User: The target is a bacterial ABM domain-containing protein.

Target sequence: MMYATLLTLNLGPGMRSVAEKLADQFTLVIRGMKGFKSQIHFGDETAGEYSSVTIYESKEDAEASMTANRPKLEQAIKDIVKGPPTIKIYEVYEPKT

Starting nanobody, numbered sequentially along the chain: QVQLVESGGGLVQPGRSLRLSCAASGYGVGRGSMAWYRQAPGKQRELVASINIIDKTRYADSVKGRFTISRDNGKNTVYLQMNSLKPEDTAVYYCNVAFTDYWGQGTQVTVSS

Structure prediction before any mutation:
């Protein structure tokens, strides 16, 4: 069963270029994680909220990636964010036709 | 492929200056945090300086006021200006894309009277 992680950052308005740089930098790390399948990035510039969903092959892979990368993320954003990041894990369900 | 090549090291007398360069390819140095580390013989690699994605710089206490990290996105190069060099600054200096395993091969700095 695949698992998804949802990461959300609150940077505030006017921080789109910063969010894009964070995404570019952490894509280098995330794409190399065991069980990585895909990732999409999205956000709301007016709200200053930026998110990514990352799909992993298994729960174990998702949890290992979070454990390895949460400290790196927290260090990278400590001078930038307007609050702590949120990271949540979900089971993936693909609708049947 | 990301590659980092350091240059500018050498043998200098105490009190002199050196400027290290880290030329990147396959990665834009302005796209993320960049760092300089150093490793002296028999010691662990230590962080010397970093520059984050909003250009905030941080320094090890041992180099504050003497060293300056900067980058030139047009030349895709990160610099470490090292002033008032001391024998304890003797080490191999490495450039790093922060939070990743991308490292240069290093450049030797030797400060000796």
């Amino acid at each position: 069963m695949m698992y998804a992680t949802l990461l959300t950052l609150n940077l505030g308005p006017g921080m789109r270029s910063v969010a894009e740089k964070l995404a570019d930098q952490f894509t280098l790390v995330i794409r190399g994680m065991k069980g990585f399948k895909s990732q999409i990035h999205f956000g709301d510039e007016t709200a200053g909220e930026y998110s990514s969903v990352t799909i992993y092959e298994s729960k174990e892979d998702a949890e290992a990636s979070m454990t390895a990368n949460r400290p790196k993320l927290e260090q990278a954003i400590k001078d930038i964010v307007k609050g702590p990041p949120t990271i949540k894990i979900y089971e993936v369900y693909e609708p049947k036709t | 492929q990301v590659q980092l090549v350091e240059s500018g090291g050498g043998l200098v007398q105490p009190g002199r200056s050196l400027r290290l360069s880290c030329a990147a390819s396959g990665y834009g140095v302005g796209r993320g945090s960049m760092a300089w580390y150093r490793q002296a013989p028999g010691k662990q690699r230590e962080l010397v300086a970093s520059i984050n994605i909003i250009d905030k710089t941080r320094y090890a206490d041992s180099v504050k006021g003497r060293f300056t990290i900067s980058r030139d996105n047009g030349k895709n190069t990160v610099y470490l200006q090292m002033n008032s060099l001391k024998p304890e600054d003797t080490a191999v200096y490495y450039c790093n894309v922060a939070f990743t395993d991308y490292w240069g091969q290093g450049t030797q700095v030797t400060v000796s009277s």

Reply: All structures and binding effects here are computed estimates, which only experiments could confirm.

User: What does S33R do in the binder's CDR1?

Reply: It comes out far behind the starting design in the prediction. S33 has a backbone hydrogen bond with the target's Q25, whereas the arginine variant has no reliable pose. A long, positive side chain may not fit there. The starting design remains the template for further edits.

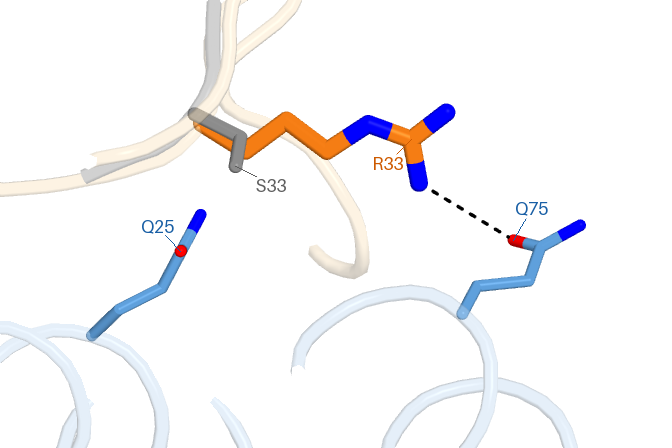
S33R near the target's Q25 and Q75, with the old side chain gray, the new one orange and target residues blue. Each close-up shows one of several predicted models, with close polar atoms joined by dashes; some don't hold up in repeat predictions, and the text doesn't count them.

User: What about N52K with I54R in CDR2?

Reply: The prediction puts this pair far behind. In the template, N52 hydrogen-bonds to D79 and I54 rests against I80, both in a target loop. The variant cannot be placed with confidence. Long, charged side chains may disrupt that fit, though neither edit can be singled out.

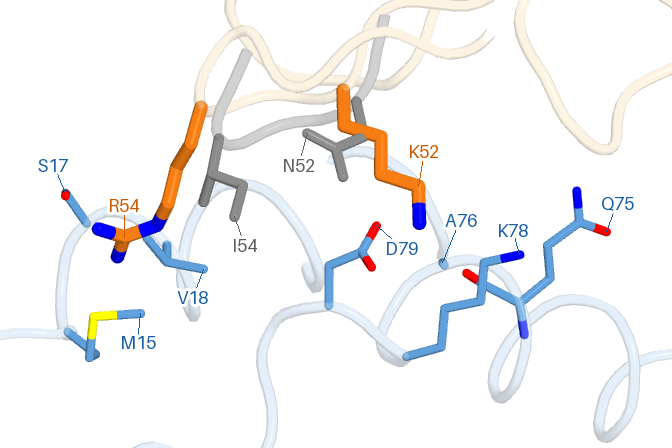
N52K and I54R, laid onto the template's pose, near the target's V18, K78 and D79.

User: And I53L in CDR2 with Y102S in CDR3?

Reply: This variant comes out behind in the prediction, with an uncertain pose. I53 nestles among the target's V18, K21, L22 and I80, and Y102 lies against its L28. Reshaping one side chain or removing the other's ring could weaken the packing.

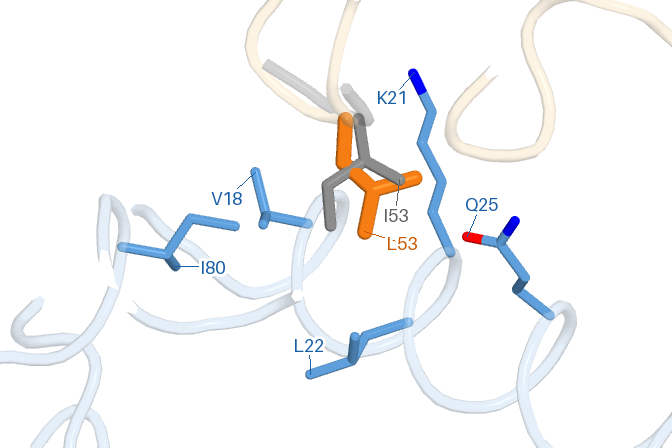
I53L among the target's V18, K21, L22 and I80.

User: How does S33D fare?

Reply: It comes out ahead in the prediction and becomes the template. D33 keeps the backbone hydrogen bond with the target's Q25, adds a side-chain bond and packs against it, although the binder's A98 loses its own bond to Q25. A short carboxylate probably makes a good partner for the glutamine amide.

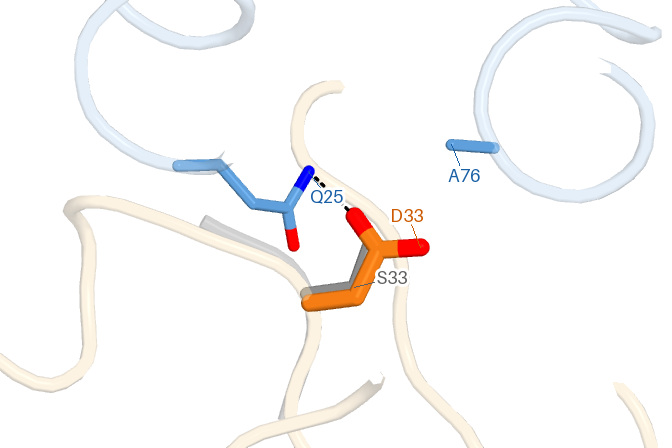
S33D beside the target's Q25 and A76.

User: What if G30S and M34E in CDR1 join F99Y in CDR3?

Reply: The predicted result is about level, so the template stays. Binder position 30 only grazes the target's K21 either way, and 34 makes no lasting contact. Y99 keeps the ring's packing against the target's Q25, F26, K72, Q75 and A76 and adds a hydrogen bond to the A76 backbone, without a net gain.

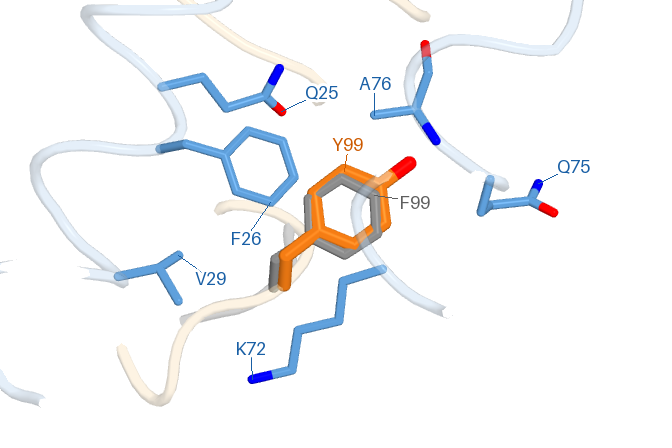
F99Y among the target's Q25, F26, K72, Q75 and A76.

User: How about K56F in CDR2 with A98H in CDR3?

Reply: They come out behind in the prediction. F56 still lies against the target's D79 but cannot form the lysine's salt bridge. Binder position 98 goes from brushing the target's Q25 to brushing Q75, and the binder's F99 stops packing against Q25. Either loss could contribute.

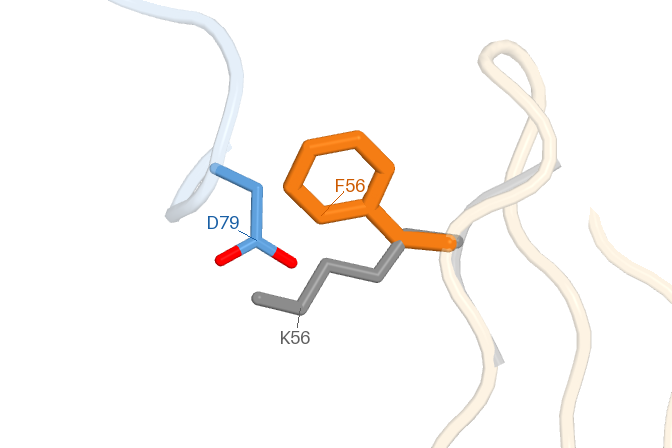
K56F next to the target's D79.

User: What does G30S do alone?

Reply: The prediction is essentially unchanged, and the edit is not kept. Serine, like glycine, only skims the target's K21, so its hydroxyl appears to add little.

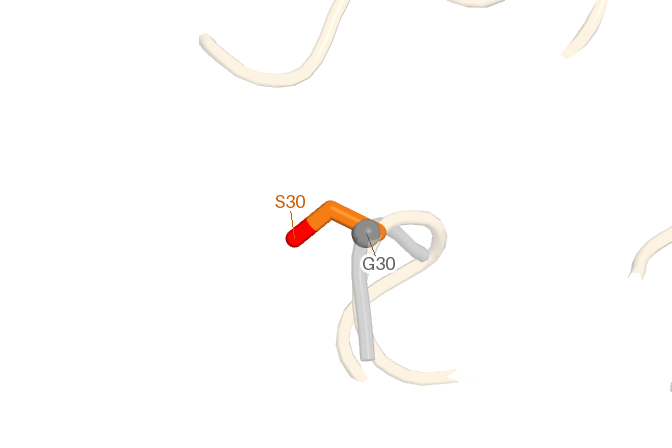
G30S, with no target residue close enough to be drawn.

User: Suppose the edits are R31L in CDR1, N52F and Y102W.

Reply: That variant falls far behind in the prediction and has no dependable pose. Leucine cannot make R31's salt bridge to the target's D24, phenylalanine cannot make N52's side-chain hydrogen bond to D79, and tryptophan enlarges the ring beside L28. Their separate costs are unknown.

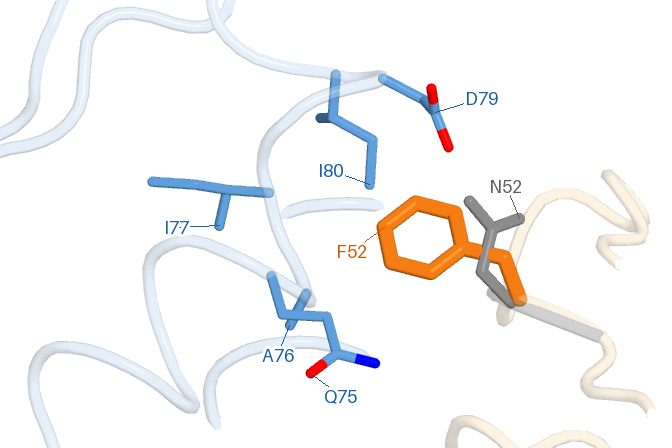
N52F, laid onto the template's pose, near the target's A76, D79 and I80.

User: And R31E by itself?

Reply: It comes out about even in the prediction, so the template keeps R31. The salt bridge with the target's D24 gives way to two neighbouring negative charges. The contacts do not explain that tolerance, but the bridge seems dispensable.

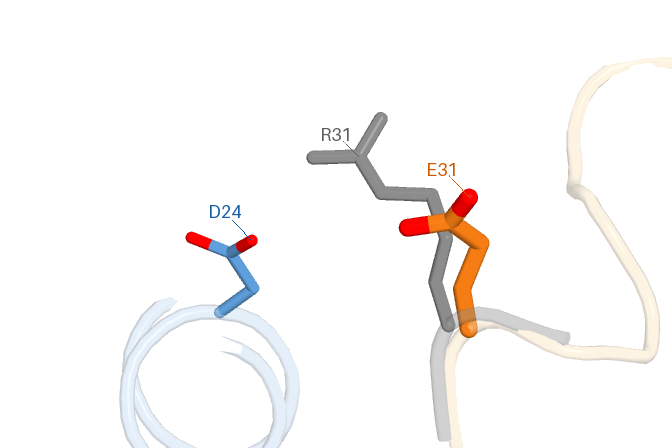
R31E near the target's D24.

User: What happens with G32T in CDR1, R58D in CDR2 and F99L?

Reply: Together they land far behind in the prediction, with no trustworthy pose. In the template, G32 just brushes the target's Q25, while R58 forms a salt bridge with D79 despite lying against the positive K78. Added bulk at 32, an acid facing D79 and the missing ring at 99 are all possible causes.

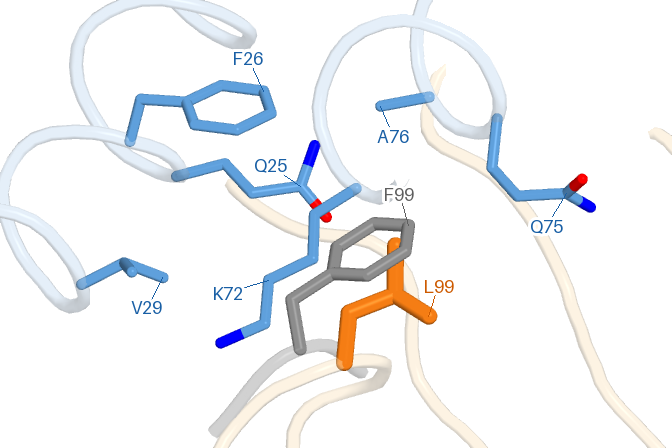
F99L among the target's Q25, F26, K72 and A76.

User: What about D33K, I53L and R58K?

Reply: The prediction places them far behind and settles on no convincing pose. The edits remove the carboxylate bonded to the target's Q25, reshape the packing near L22 and alter a partner of D79. Lysine at 33 may be unsuitable, as arginine appears to be, but it is not isolated here.

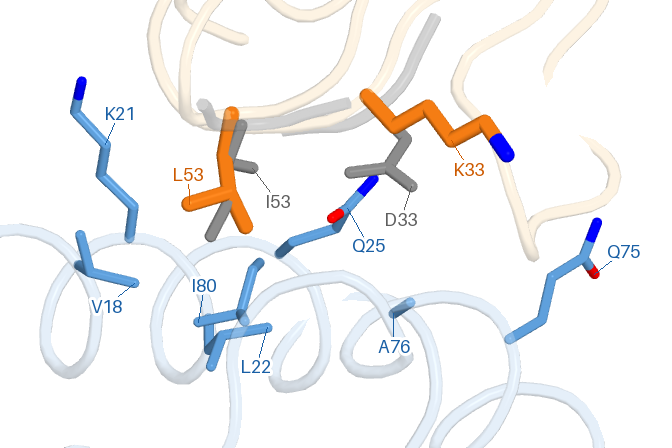
D33K and I53L near the target's L22, Q25 and I80.

User: How do I53S, F99H and Y102F do?

Reply: This set comes out far behind in the prediction, and its placement is uncertain. Serine removes most of the hydrophobic bulk against the target's V18, L22 and I80, histidine puts a smaller, polar ring by F26, and phenylalanine drops a hydroxyl near L28. Lost hydrophobic packing is a plausible reason.

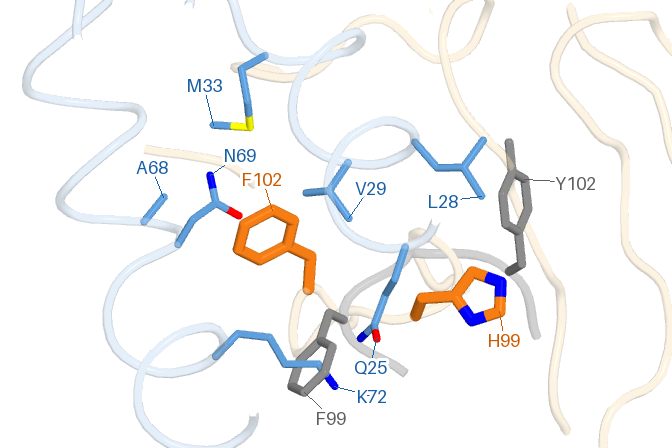
F99H and Y102F near the target's Q25, L28, V29 and K72.

User: And G32A with A98P and F99Y?

Reply: The variant comes out ahead in the prediction, and all three edits enter the template. A32 packs against the target's Q25, which glycine hardly reaches, while P98, like alanine, only grazes it. Y99 adds its hydrogen bond to the target's A76 backbone.

Elsewhere, the binder's Y27 gains packing on D24 and hydrogen bonds to the backbones of D24 and Q25, while its R58 stops packing against K78. Alanine and proline may steady the loops, but no single edit can take the credit.

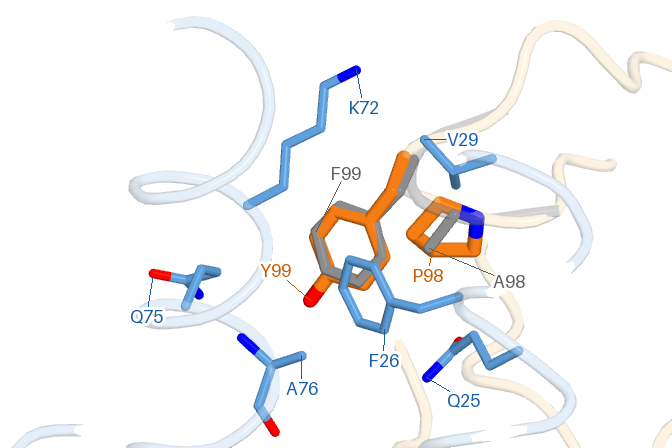
A98P and F99Y near the target's Q25, F26, K72 and A76.

User: What do G28A and G30S do in CDR1?

Reply: In the prediction, they come out behind. Binder position 28 has no persistent contact before or after, and 30 still only skims the target's K21. However, the binder's Y27 loses its new contacts with D24 and Q25, suggesting that replacing these flexible glycines shifts the loop.

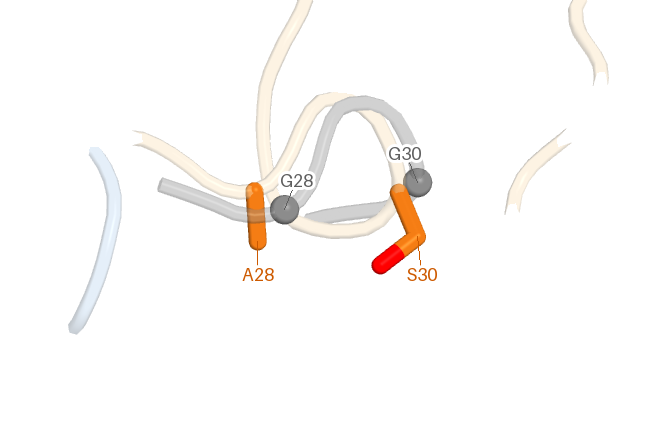
G28A and G30S, with no target residue close enough to be drawn.

User: What about R31V, K56Y and Y99W?

Reply: They finish far behind in the prediction, without a reliable pose. Valine and tyrosine cannot form the salt bridges to the target's D24 and D79, and tryptophan replaces the ring bonded to A76 with a larger one. Since R31E is tolerated, losing the D24 bridge probably does not explain this alone.

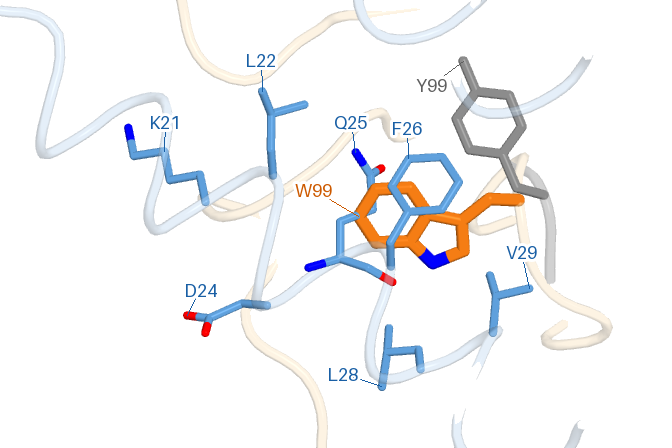
Y99W, laid onto the template's pose, near the target's Q25, F26 and V29.

User: How do G30S and M34E fare on this template?

Reply: The pair comes out ahead in the prediction and is carried forward. S30 still only grazes the target's K21, and E34, like methionine, has no stable contact. The binder's R31 now packs against D24, though it nears the positive K21, and Y99 gains a backbone hydrogen bond with K72. Y27 loses its contacts with D24 and Q25.

The benefit seems indirect and dependent on context, since the same pair with F99Y makes no difference on the template lacking A32 and P98.

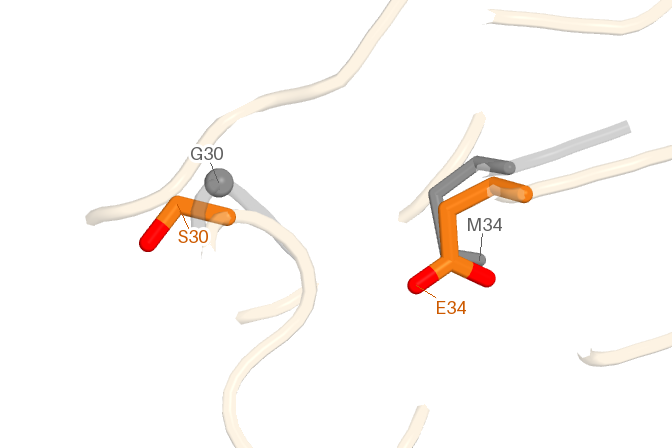
G30S and M34E, with no target residue close enough to be drawn.

User: And D33L?

Reply: It comes out far behind in the prediction, with no credible pose. Leucine resembles aspartate in shape but cannot make its side-chain hydrogen bond to the target's Q25. Together with the serine and arginine results, this suggests the position needs something both short and polar.

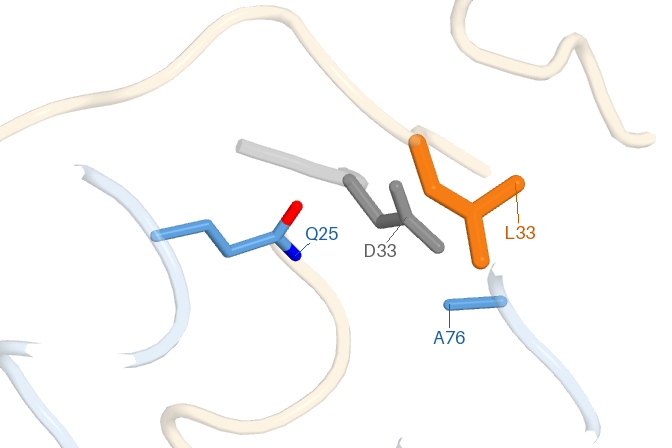
D33L beside the target's Q25 and A76.

User: Which design is best overall?

Reply: The template carrying G30S, G32A, S33D, M34E, A98P and F99Y. It comes out far ahead of the start in the prediction, with a confidently modelled interface.

Its sequence: QVQLVESGGGLVQPGRSLRLSCAASGYGVSRADEAWYRQAPGKQRELVASINIIDKTRYADSVKGRFTISRDNGKNTVYLQMNSLKPEDTAVYYCNVPYTDYWGQGTQVTVSS

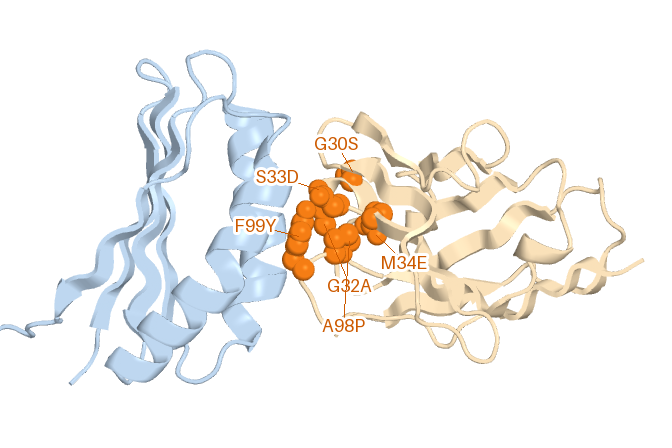
The final complex, with the target pale blue, the binder pale orange and side chains that differ from the start as orange spheres.

User: What does this target want from a binder?

Reply: The predictions favor a short, polar side chain at binder position 33, with aspartate the best of those tried, bonding to the target's helical Q25 while a small A32 packs alongside. They also favor phenylalanine or tyrosine at 99, spanning the target's Q25, F26, K72, Q75 and A76.

In CDR2, the favored designs keep hydrophobic I53 and I54 against the target's V18, L22 and I80, and surround its D79 with polar N52 and positive K56 and R58. Those positions are only edited in combinations, so their individual weight is less certain. The binder's Y27 and T100 cover the target's L28, while the charge at binder position 31 seems to matter little.

The predictions argue against long positive or hydrophobic side chains at 33. More tentatively, they disfavor removing the partners of D79, changing the isoleucines, or putting leucine, histidine or tryptophan at 99.